A surface that mixes small hydrophobic patches with exposed backbone and charges of both signs sets a binder a difficult chemical problem. The binder has to cover the nonpolar parts closely while leaving the polar groups in contact with water or a suitable partner. Here that surface belonged to a bacterial iron-binding zinc finger CDGSH type domain-containing protein, and the binder was a helical minibinder of 88 residues. All structures and binding outcomes below were computed, and none was measured.

Target sequence: MTDPVVAKKGAYPIELEPGEYWWCTCGLAKSQPFCDGSHQGTGLEPQAFTITEKQTVGLCGCKRSAAKPFCDGTHKTIG

Starting binder sequence: SPMSRKELKARLELLRIHAIALKDIAEDEDPEESEEERREKARLVRKMIKEFKAKRREYARIRKEVGGDPEMEKILDEVEELIKEAAQ

Predicted starting complex, target first:
């Protein structure tokens, strides 16, 4: 089982329409913060989440948030 | 139907998490960002500030209607402070 790679020590700010999304858990996607299949072979899978109204959010880039898929500031404590 | 106290508290907790992210985004200085990326980030930060202020106002109003506990008041205060910090 591969530990998630830190894709960014910070949040990805993004405005999202209502819909279903797949957040990259492994950190390897070229399409950060969203899954592009790079998780294959890592033992990790993307995390689905739903947006019910158009809104702007901060998605976790460090892959360590306690409030996944959203940034909660954890990136500030990971060395 | 009216929002329950439990639902309101959950929404306040989520808003607090989003406000923490907002402050982080507003304070982030990534030297690898292009000028275009910096402008887009600034636009998104302004949108988040407006959205989160409106949502805080809404939840504060609902709290008066359905009642709340002292923790909800702390969260509302924290969210307000985080938004102010992001706007500096």
């Amino acid at each position: 089982m591969t530990d998630p790679v830190v894709a960014k020590k910070g949040a990805y700010p993004i405005e999202l329409e209502p819909g279903e999304y797949w957040w990259c858990t492994c950190g390897l996607a070229k399409s950060q913060p969203f899954c592009d299949g790079s998780h294959q072979g890592t033992g990790l899978e993307p995390q689905a989440f739903t947006i019910t109204e158009k809104q702007t959010v901060g998605l976790c880039g460090c892959k360590r948030s306690a409030a996944k898929p959203f940034c909660d500031g954890t990136h500030k404590t990971i060395g | 139907s009216p929002m329950s106290r439990k639902e309101l508290k959950a929404r306040l907790e989520l808003l607090r998490i989003h406000a923490i992210a907002l402050k982080d985004i507003a304070e982030d200085e990534d030297p690898e960002e292009s000028e275009e990326e910096r402008r887009e980030k600034a636009r998104l930060v302004r949108k988040m500030i407006k959205e989160f202020k409106a949502k805080r106002r809404e939840y504060a109003r609902i709290r008066k209607e359905v009642g709340g506990d002292p923790e909800m008041e702390k969260i509302l205060d924290e969210v307000e402070e985080l938004i102010k910090e992001a706007a500096q």

In the starting model, the binder's first helix lay across the target's A11 and P13 and the stretch from A67 to K76. Its second helix ran along strand residues E15, T56 and V57. Each mutant was made from the template, meaning the best design up to that point, and compared with it. Substitutions always refer to the binder.

The first mutant was A21→G + E51→Q. A21, in the first helix, rested against the target's C71. E51, in the second, hydrogen-bonded to T56, including its backbone, despite lying near the like-charged E15 of the target.

The pair underperformed in silico and was dropped. No reliable bound arrangement emerged, so its contacts could not be read. Glycine removes a packing methyl group and tends to loosen a helix, while an amide accepts hydrogen bonds less strongly than a carboxylate. Either could have outweighed any relief of charge repulsion.

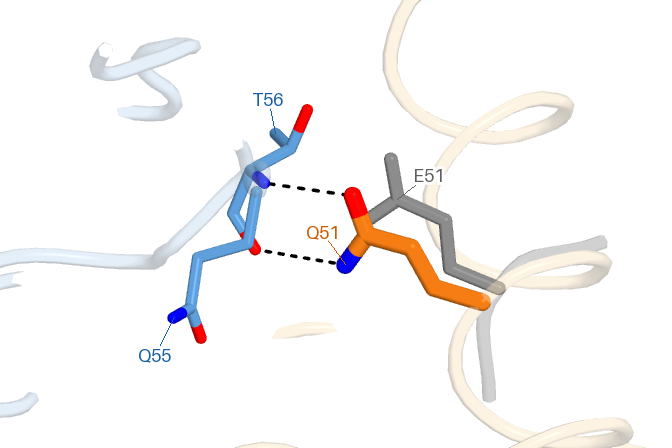
E51→Q beside Q55 and T56, with the old side chain in gray, the new one in orange and target residues in blue. Throughout, dashed lines are the polar contacts of just the one model drawn; the text goes by what most predictions agree on, which may be fewer bonds.

Next came H18→F + A21→I + F52→Y. In the first helix, H18 contacted the target's V57 and F70, and A21 met C71. F52, in the second helix, only grazed T56.

This combination was predicted to be severely damaging, and the model could not place it with certainty. Enlarging two neighboring side chains on one helical face may have crowded the target, though the effects of the three substitutions could not be separated.

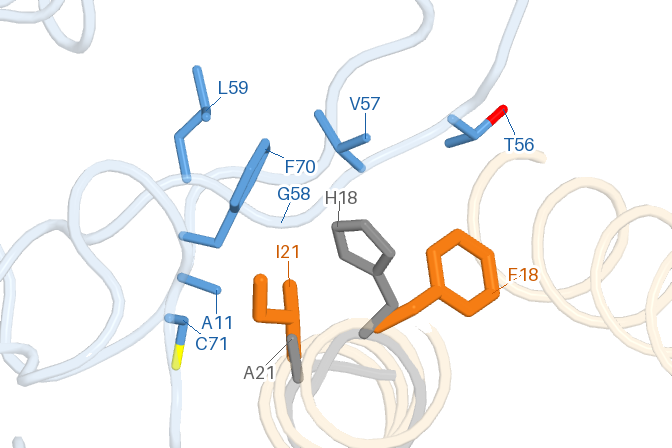
A21→I and H18→F near target residues V57, F70 and C71, with the mutant laid onto the template's pose.

In D28→E + K47→L + K84→E, the original residues had quite different roles. D28, in a loop, hardly reached the target's K8. K47, in the second helix, lay against the target's E15 and formed a salt bridge with it, while K84 in the third helix had no lasting target contact.

The mutant outperformed the starting design in silico and became the template. E28 now made a salt bridge with K8, plausibly because glutamate reaches one methylene farther than aspartate. L47 only brushed E15 and T56, but the binder's R43 took over the pairing with E15. E84 stayed clear of the target. The extra ion pair was a reasonable explanation, although no substitution was tested alone.

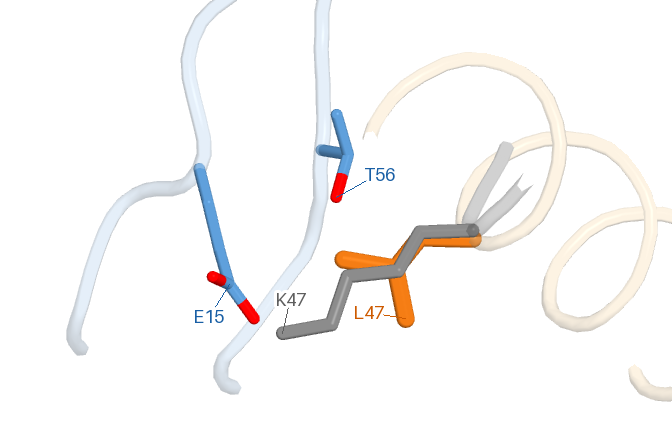
K47→L beside the target's E15 and T56.

I25→R changed a first-helix residue that sat on the target's A11 and P13.

It underperformed badly in silico, with no dependable binding geometry. Alanine and proline offer a small nonpolar surface, and a long, charged arginine probably made a poor replacement for the compact hydrocarbon covering it.

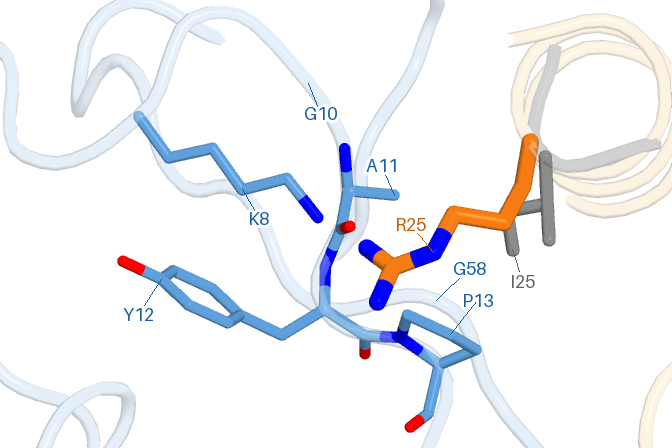
I25→R near the target's K8, A11 and P13, with the mutant superimposed on the template's pose.

I25→L + R43→Y altered the same contact with A11 and P13, together with the second-helix arginine that paired with the target's E15.

The prediction was of heavy damage, and the complex was too uncertain to interpret. Leucine keeps isoleucine's size but branches at a different carbon, and tyrosine cannot supply a positive charge. The cost could have come from altered shape, the missing salt bridge, or both.

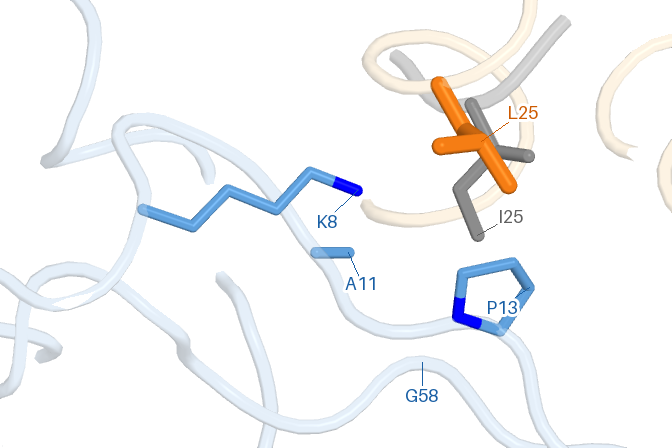
I25→L near the target's A11, P13 and G58.

R63→M replaced a second-helix residue that had no persistent contact with the target.

The substitution was predicted to be advantageous and was carried into the template. M63 did not engage the target either, and elsewhere the binder's D24 lost its hydrogen bond to H75. The contacts did not explain the gain, though an effect on the binder's own helices was possible.

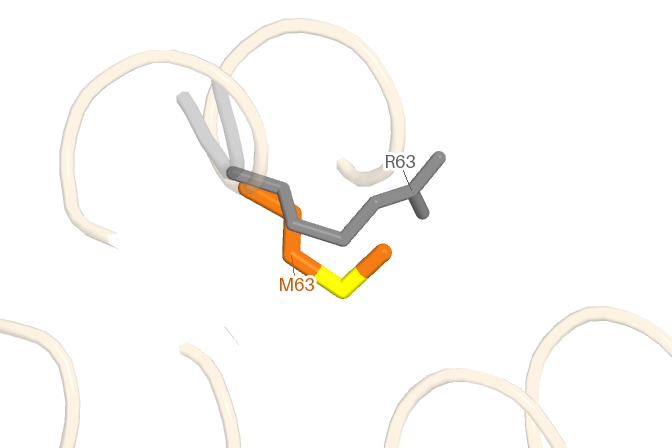
R63→M, with no target residue close enough to be drawn.

The following mutant was I17→M + E28→D + E51→R. In the template, first-helix I17 leaned on the target's A67 and D72, and E28 paired with K8. E51 lay against Q55 and T56 and hydrogen-bonded to the latter.

In silico, it underperformed by a wide margin and gave no trustworthy complex. Arginine might have seemed a good match for the target's nearby E15, but it cannot accept hydrogen bonds as glutamate does. Shortening residue 28 and making residue 17 more flexible could also have contributed.

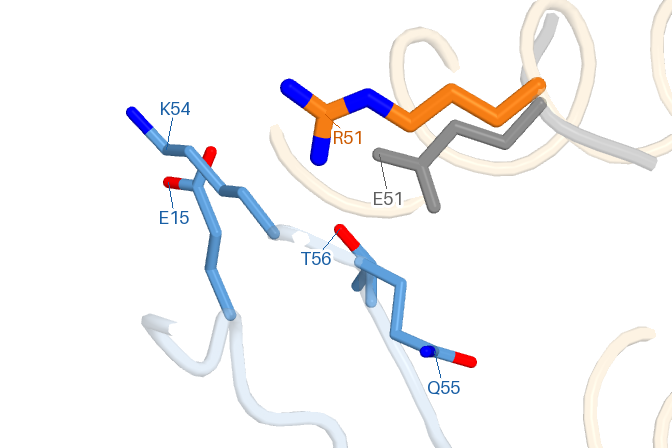
E51→R near the target's E15, Q55 and T56, with the mutant laid onto the template's pose.

D24→P fell in the first helix, where the aspartate contacted the target's H75 and K76 and formed a salt bridge with K76.

Proline was predicted to be very damaging. It touched G73 and K76, but the salt bridge and the H75 contact were gone. The binder's I17 also came away from D72, while L47 settled against E15. Proline lacks both a charge and a backbone NH, so it probably disturbed the helix as well as removing an ion pair.

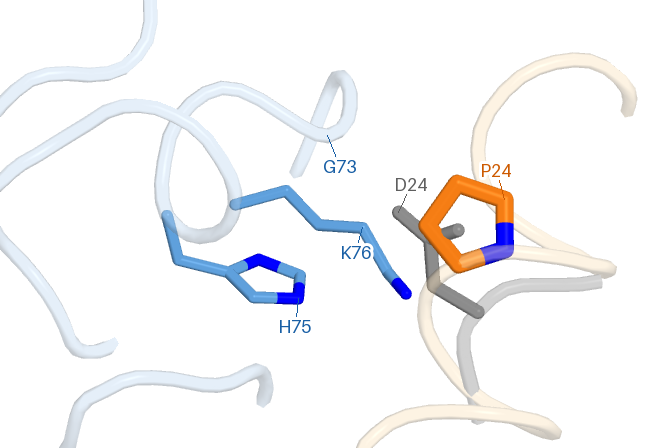
D24→P beside the target's G73, H75 and K76.

R43→M changed only the binder's salt-bridge partner for the target's E15.

This mutant fell far short of the template in silico and could not be positioned reliably. Methionine preserves much of arginine's length but none of its charge. With leucine already at position 47, the target's E15 had presumably come to depend on R43 for a positive partner.

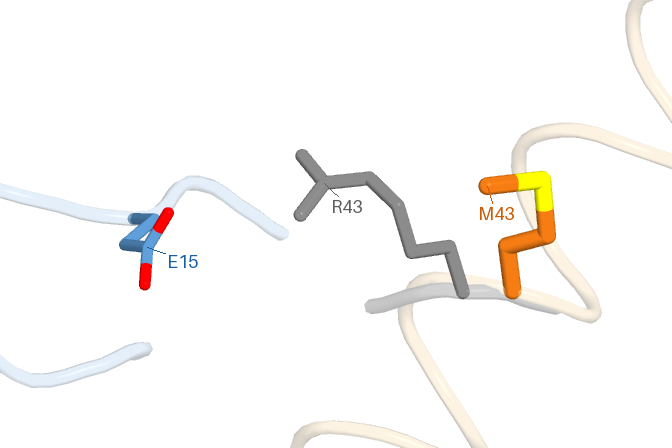
R43→M beside the target's E15.

I25→F + L47→Y put aromatic rings in place of the isoleucine on the target's A11 and P13 and the leucine that skimmed E15 and T56.

Severe damage was predicted, and no convincing bound structure was found. A rigid ring at position 25 may have been too bulky for the patch beneath it, but the tyrosine could have been responsible too.

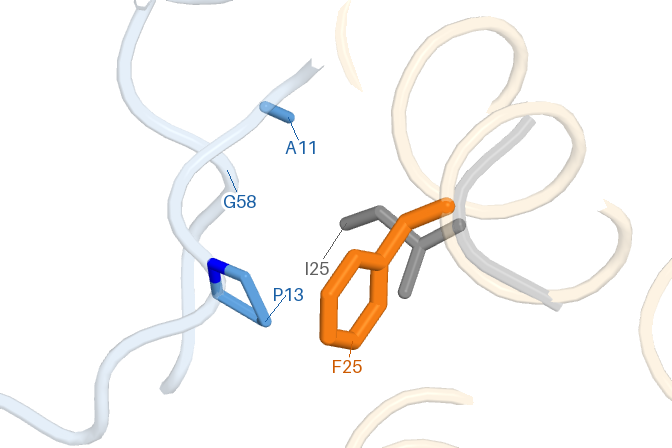
I25→F near the target's A11, P13 and G58, with the mutant overlaid on the template's pose.

A21→L + R43→Q combined a change at the alanine facing the target's C71 with another at the arginine paired with E15.

The mutant greatly underperformed in silico, leaving its contacts unresolved. Losing the charge at position 43 might have been enough, as the methionine result suggested. Leucine could also have overfilled the space by C71, but this pair did not establish that.

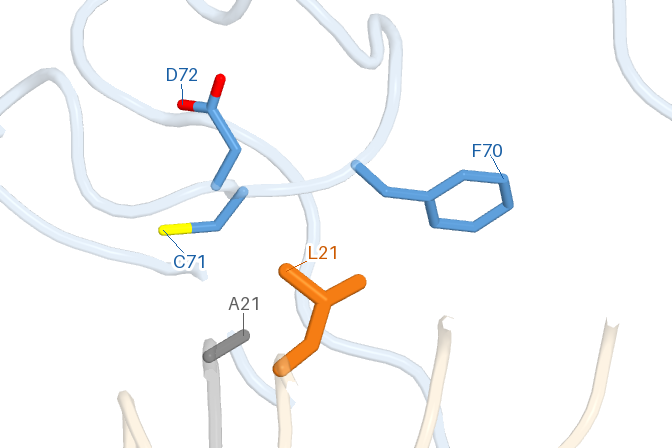
A21→L near the target's F70, C71 and D72.

In I20→N + L47→S, polar side chains replaced first-helix I20, which lay against the target's D72, and L47, with its light touch on E15 and T56.

Together they were predicted to be highly damaging, and the binder's placement became uncertain. Both new residues offer less nonpolar surface and favor helices less than those they replaced, so packing or helix stability may have suffered.

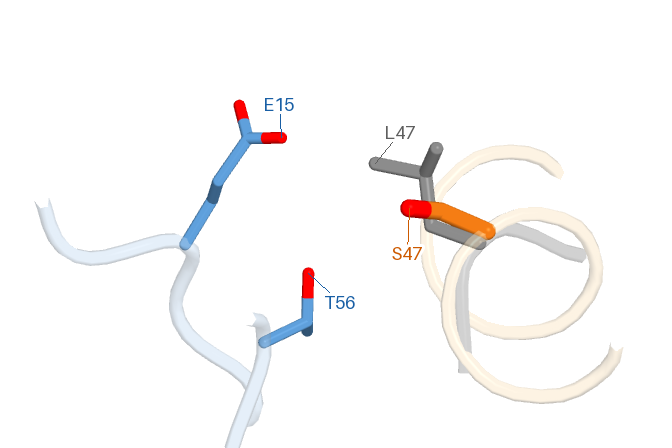
L47→S near the target's E15 and T56.

I25→S put a small hydroxyl-bearing side chain where isoleucine had covered the target's A11 and P13.

The result was a steep underperformance in silico, without a well-defined complex. Serine was unlikely to clash, which pointed to lost hydrophobic contact as the cause. Taken with arginine, it suggested that this position needed a nonpolar side chain of adequate size.

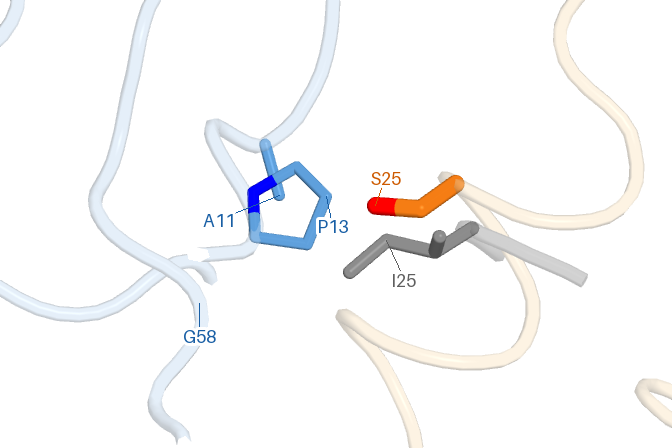
I25→S near the target's A11, P13 and G58.

E28→R reversed the charge of the loop residue that paired with the target's K8.

The reversal was predicted to be strongly damaging. R28 hydrogen-bonded to the target's H75 and to the backbone of K9. The binder's D24 also regained its hydrogen bond to H75, and L47 moved against E15. These additions apparently could not make up for exchanging a salt bridge for a positive charge near the target's lysines. New contacts alone were a poor guide to the outcome.

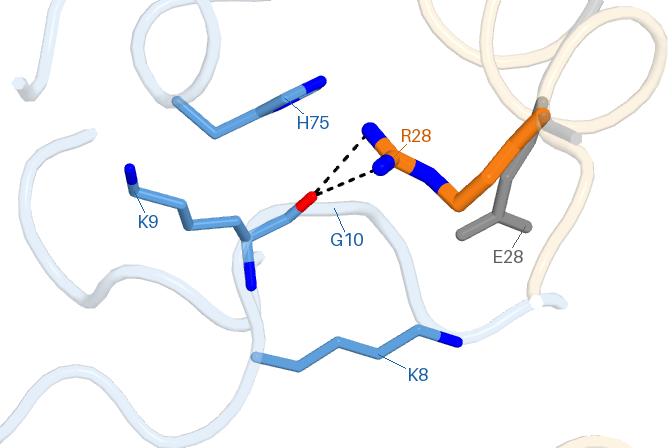
E28→R among the target's K8, K9 and H75.

I25→W + L44→Y changed two residues that shared the target's P13. I25 also touched A11, while L44, from the second helix, also touched T56.

This mutant underperformed sharply in silico, and its binding mode remained unclear. Two large rings converging on the same proline may have held the helices off the target, although neither was examined separately.

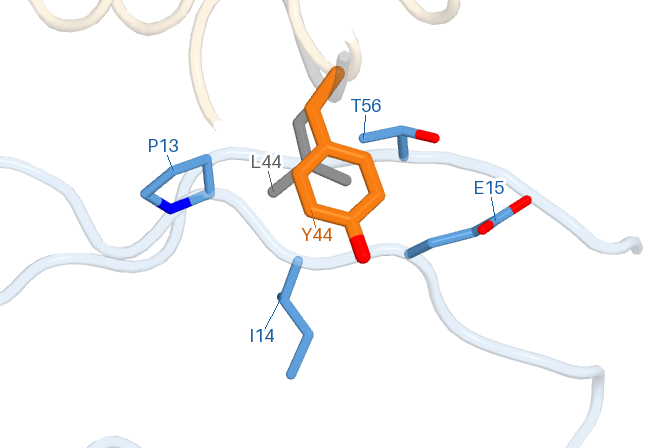
L44→Y near the target's P13, E15 and T56, with the mutant laid onto the template's pose.

L44→V shortened the side chain that spanned the target's P13 and T56 while keeping it hydrophobic.

The predicted damage was large, and no credible complex was obtained. Valine has less reach than leucine and, being branched next to the backbone, is less suited to a helix. Hydrophobicity alone did not seem sufficient here.

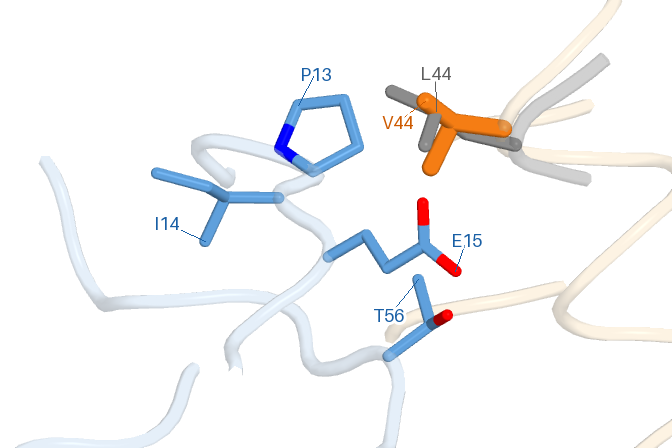
L44→V near the target's P13, E15 and T56.

I17→W + F52→L enlarged the residue on the target's A67 and D72 and shrank the one at the fringe of T56.

The pair underperformed in silico, though less drastically than the valine mutant. W17 kept the contact with A67 but not D72, and L52 had no sustained contact with the target. Tryptophan therefore seemed to find room without improving the fit, and either lost contact could have mattered.

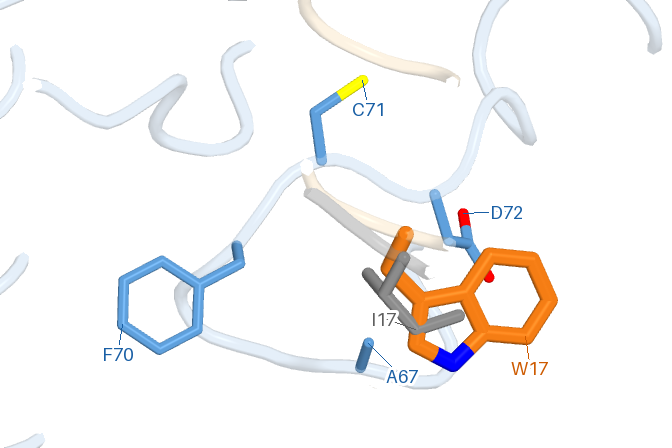
I17→W near the target's A67, F70 and D72.

A19→S + F52→Y added a hydroxyl group at each of two positions. A19, in the first helix, made no regular target contact, and F52 only just reached the target's T56.

This mutant outperformed the template in silico and replaced it. Y52 hydrogen-bonded to the backbone of T56, L47 lay against E15, and S19 remained out of contact. The tyrosine hydroxyl probably satisfied a backbone group that phenylalanine could not, although a contribution from serine was not excluded. Tyrosine had appeared earlier alongside H18→F + A21→I, which suggested that those companions had caused that mutant's poor showing.

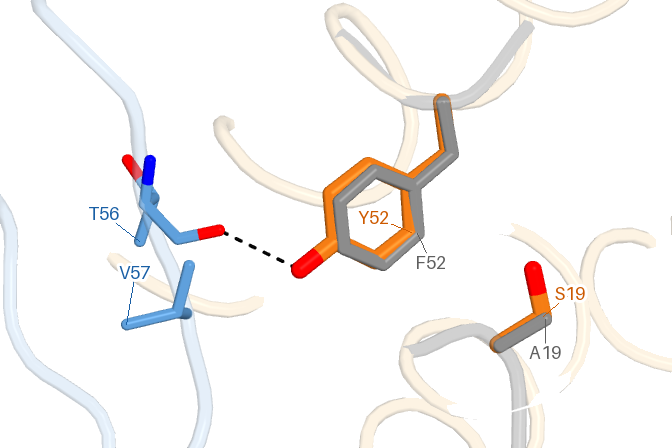
F52→Y and A19→S, shown with the target's T56 and V57.

That mutant was the best design overall. It carried A19→S + D28→E + K47→L + F52→Y + R63→M + K84→E, far outperformed the starting design in silico, and had an interface modelled with confidence.

Final binder sequence: SPMSRKELKARLELLRIHSIALKDIAEEEDPEESEEERREKARLVRLMIKEYKAKRREYARIMKEVGGDPEMEKILDEVEELIEEAAQ

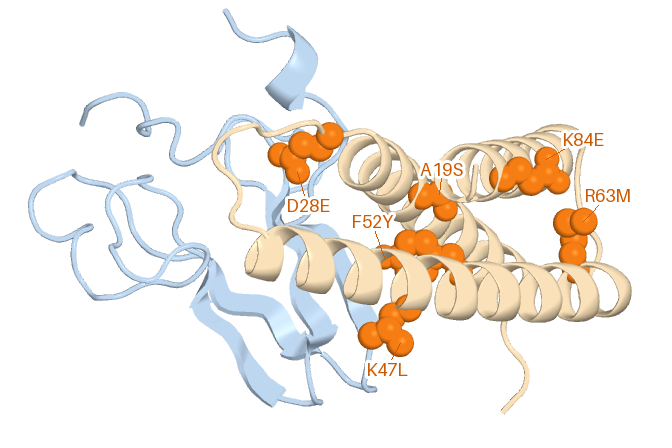
The final complex, with the target in pale blue, the binder in pale orange and side chains that differ from the start as orange spheres.

The predictions favored a closely fitted nonpolar center, with the binder's I25 on the target's A11 and P13 and its L44 across P13 and T56. Arginine or serine at 25 and valine at 44 were each very damaging in silico, and no combination with aromatic rings at these positions helped. The binder's L14 and H18 on F70, M48 on T56 and V57, I17 on A67 and D72, and A21 on C71 completed the packing. Alanine looked the safest choice at 21, although its replacements always came with other changes.

Around that center, the models preferred complementary charges: binder E28 for target K8, D24 for K76, and R43 for E15 once position 47 was leucine. Along the target's strand they favored hydrogen-bonding side chains, with E51 and Y52 meeting the backbone of T56 and K55 meeting Q55. They argued against reversing the charge at 28, removing it at 43, or placing proline at 24, and they gave little reason to trade an established salt bridge for contacts elsewhere.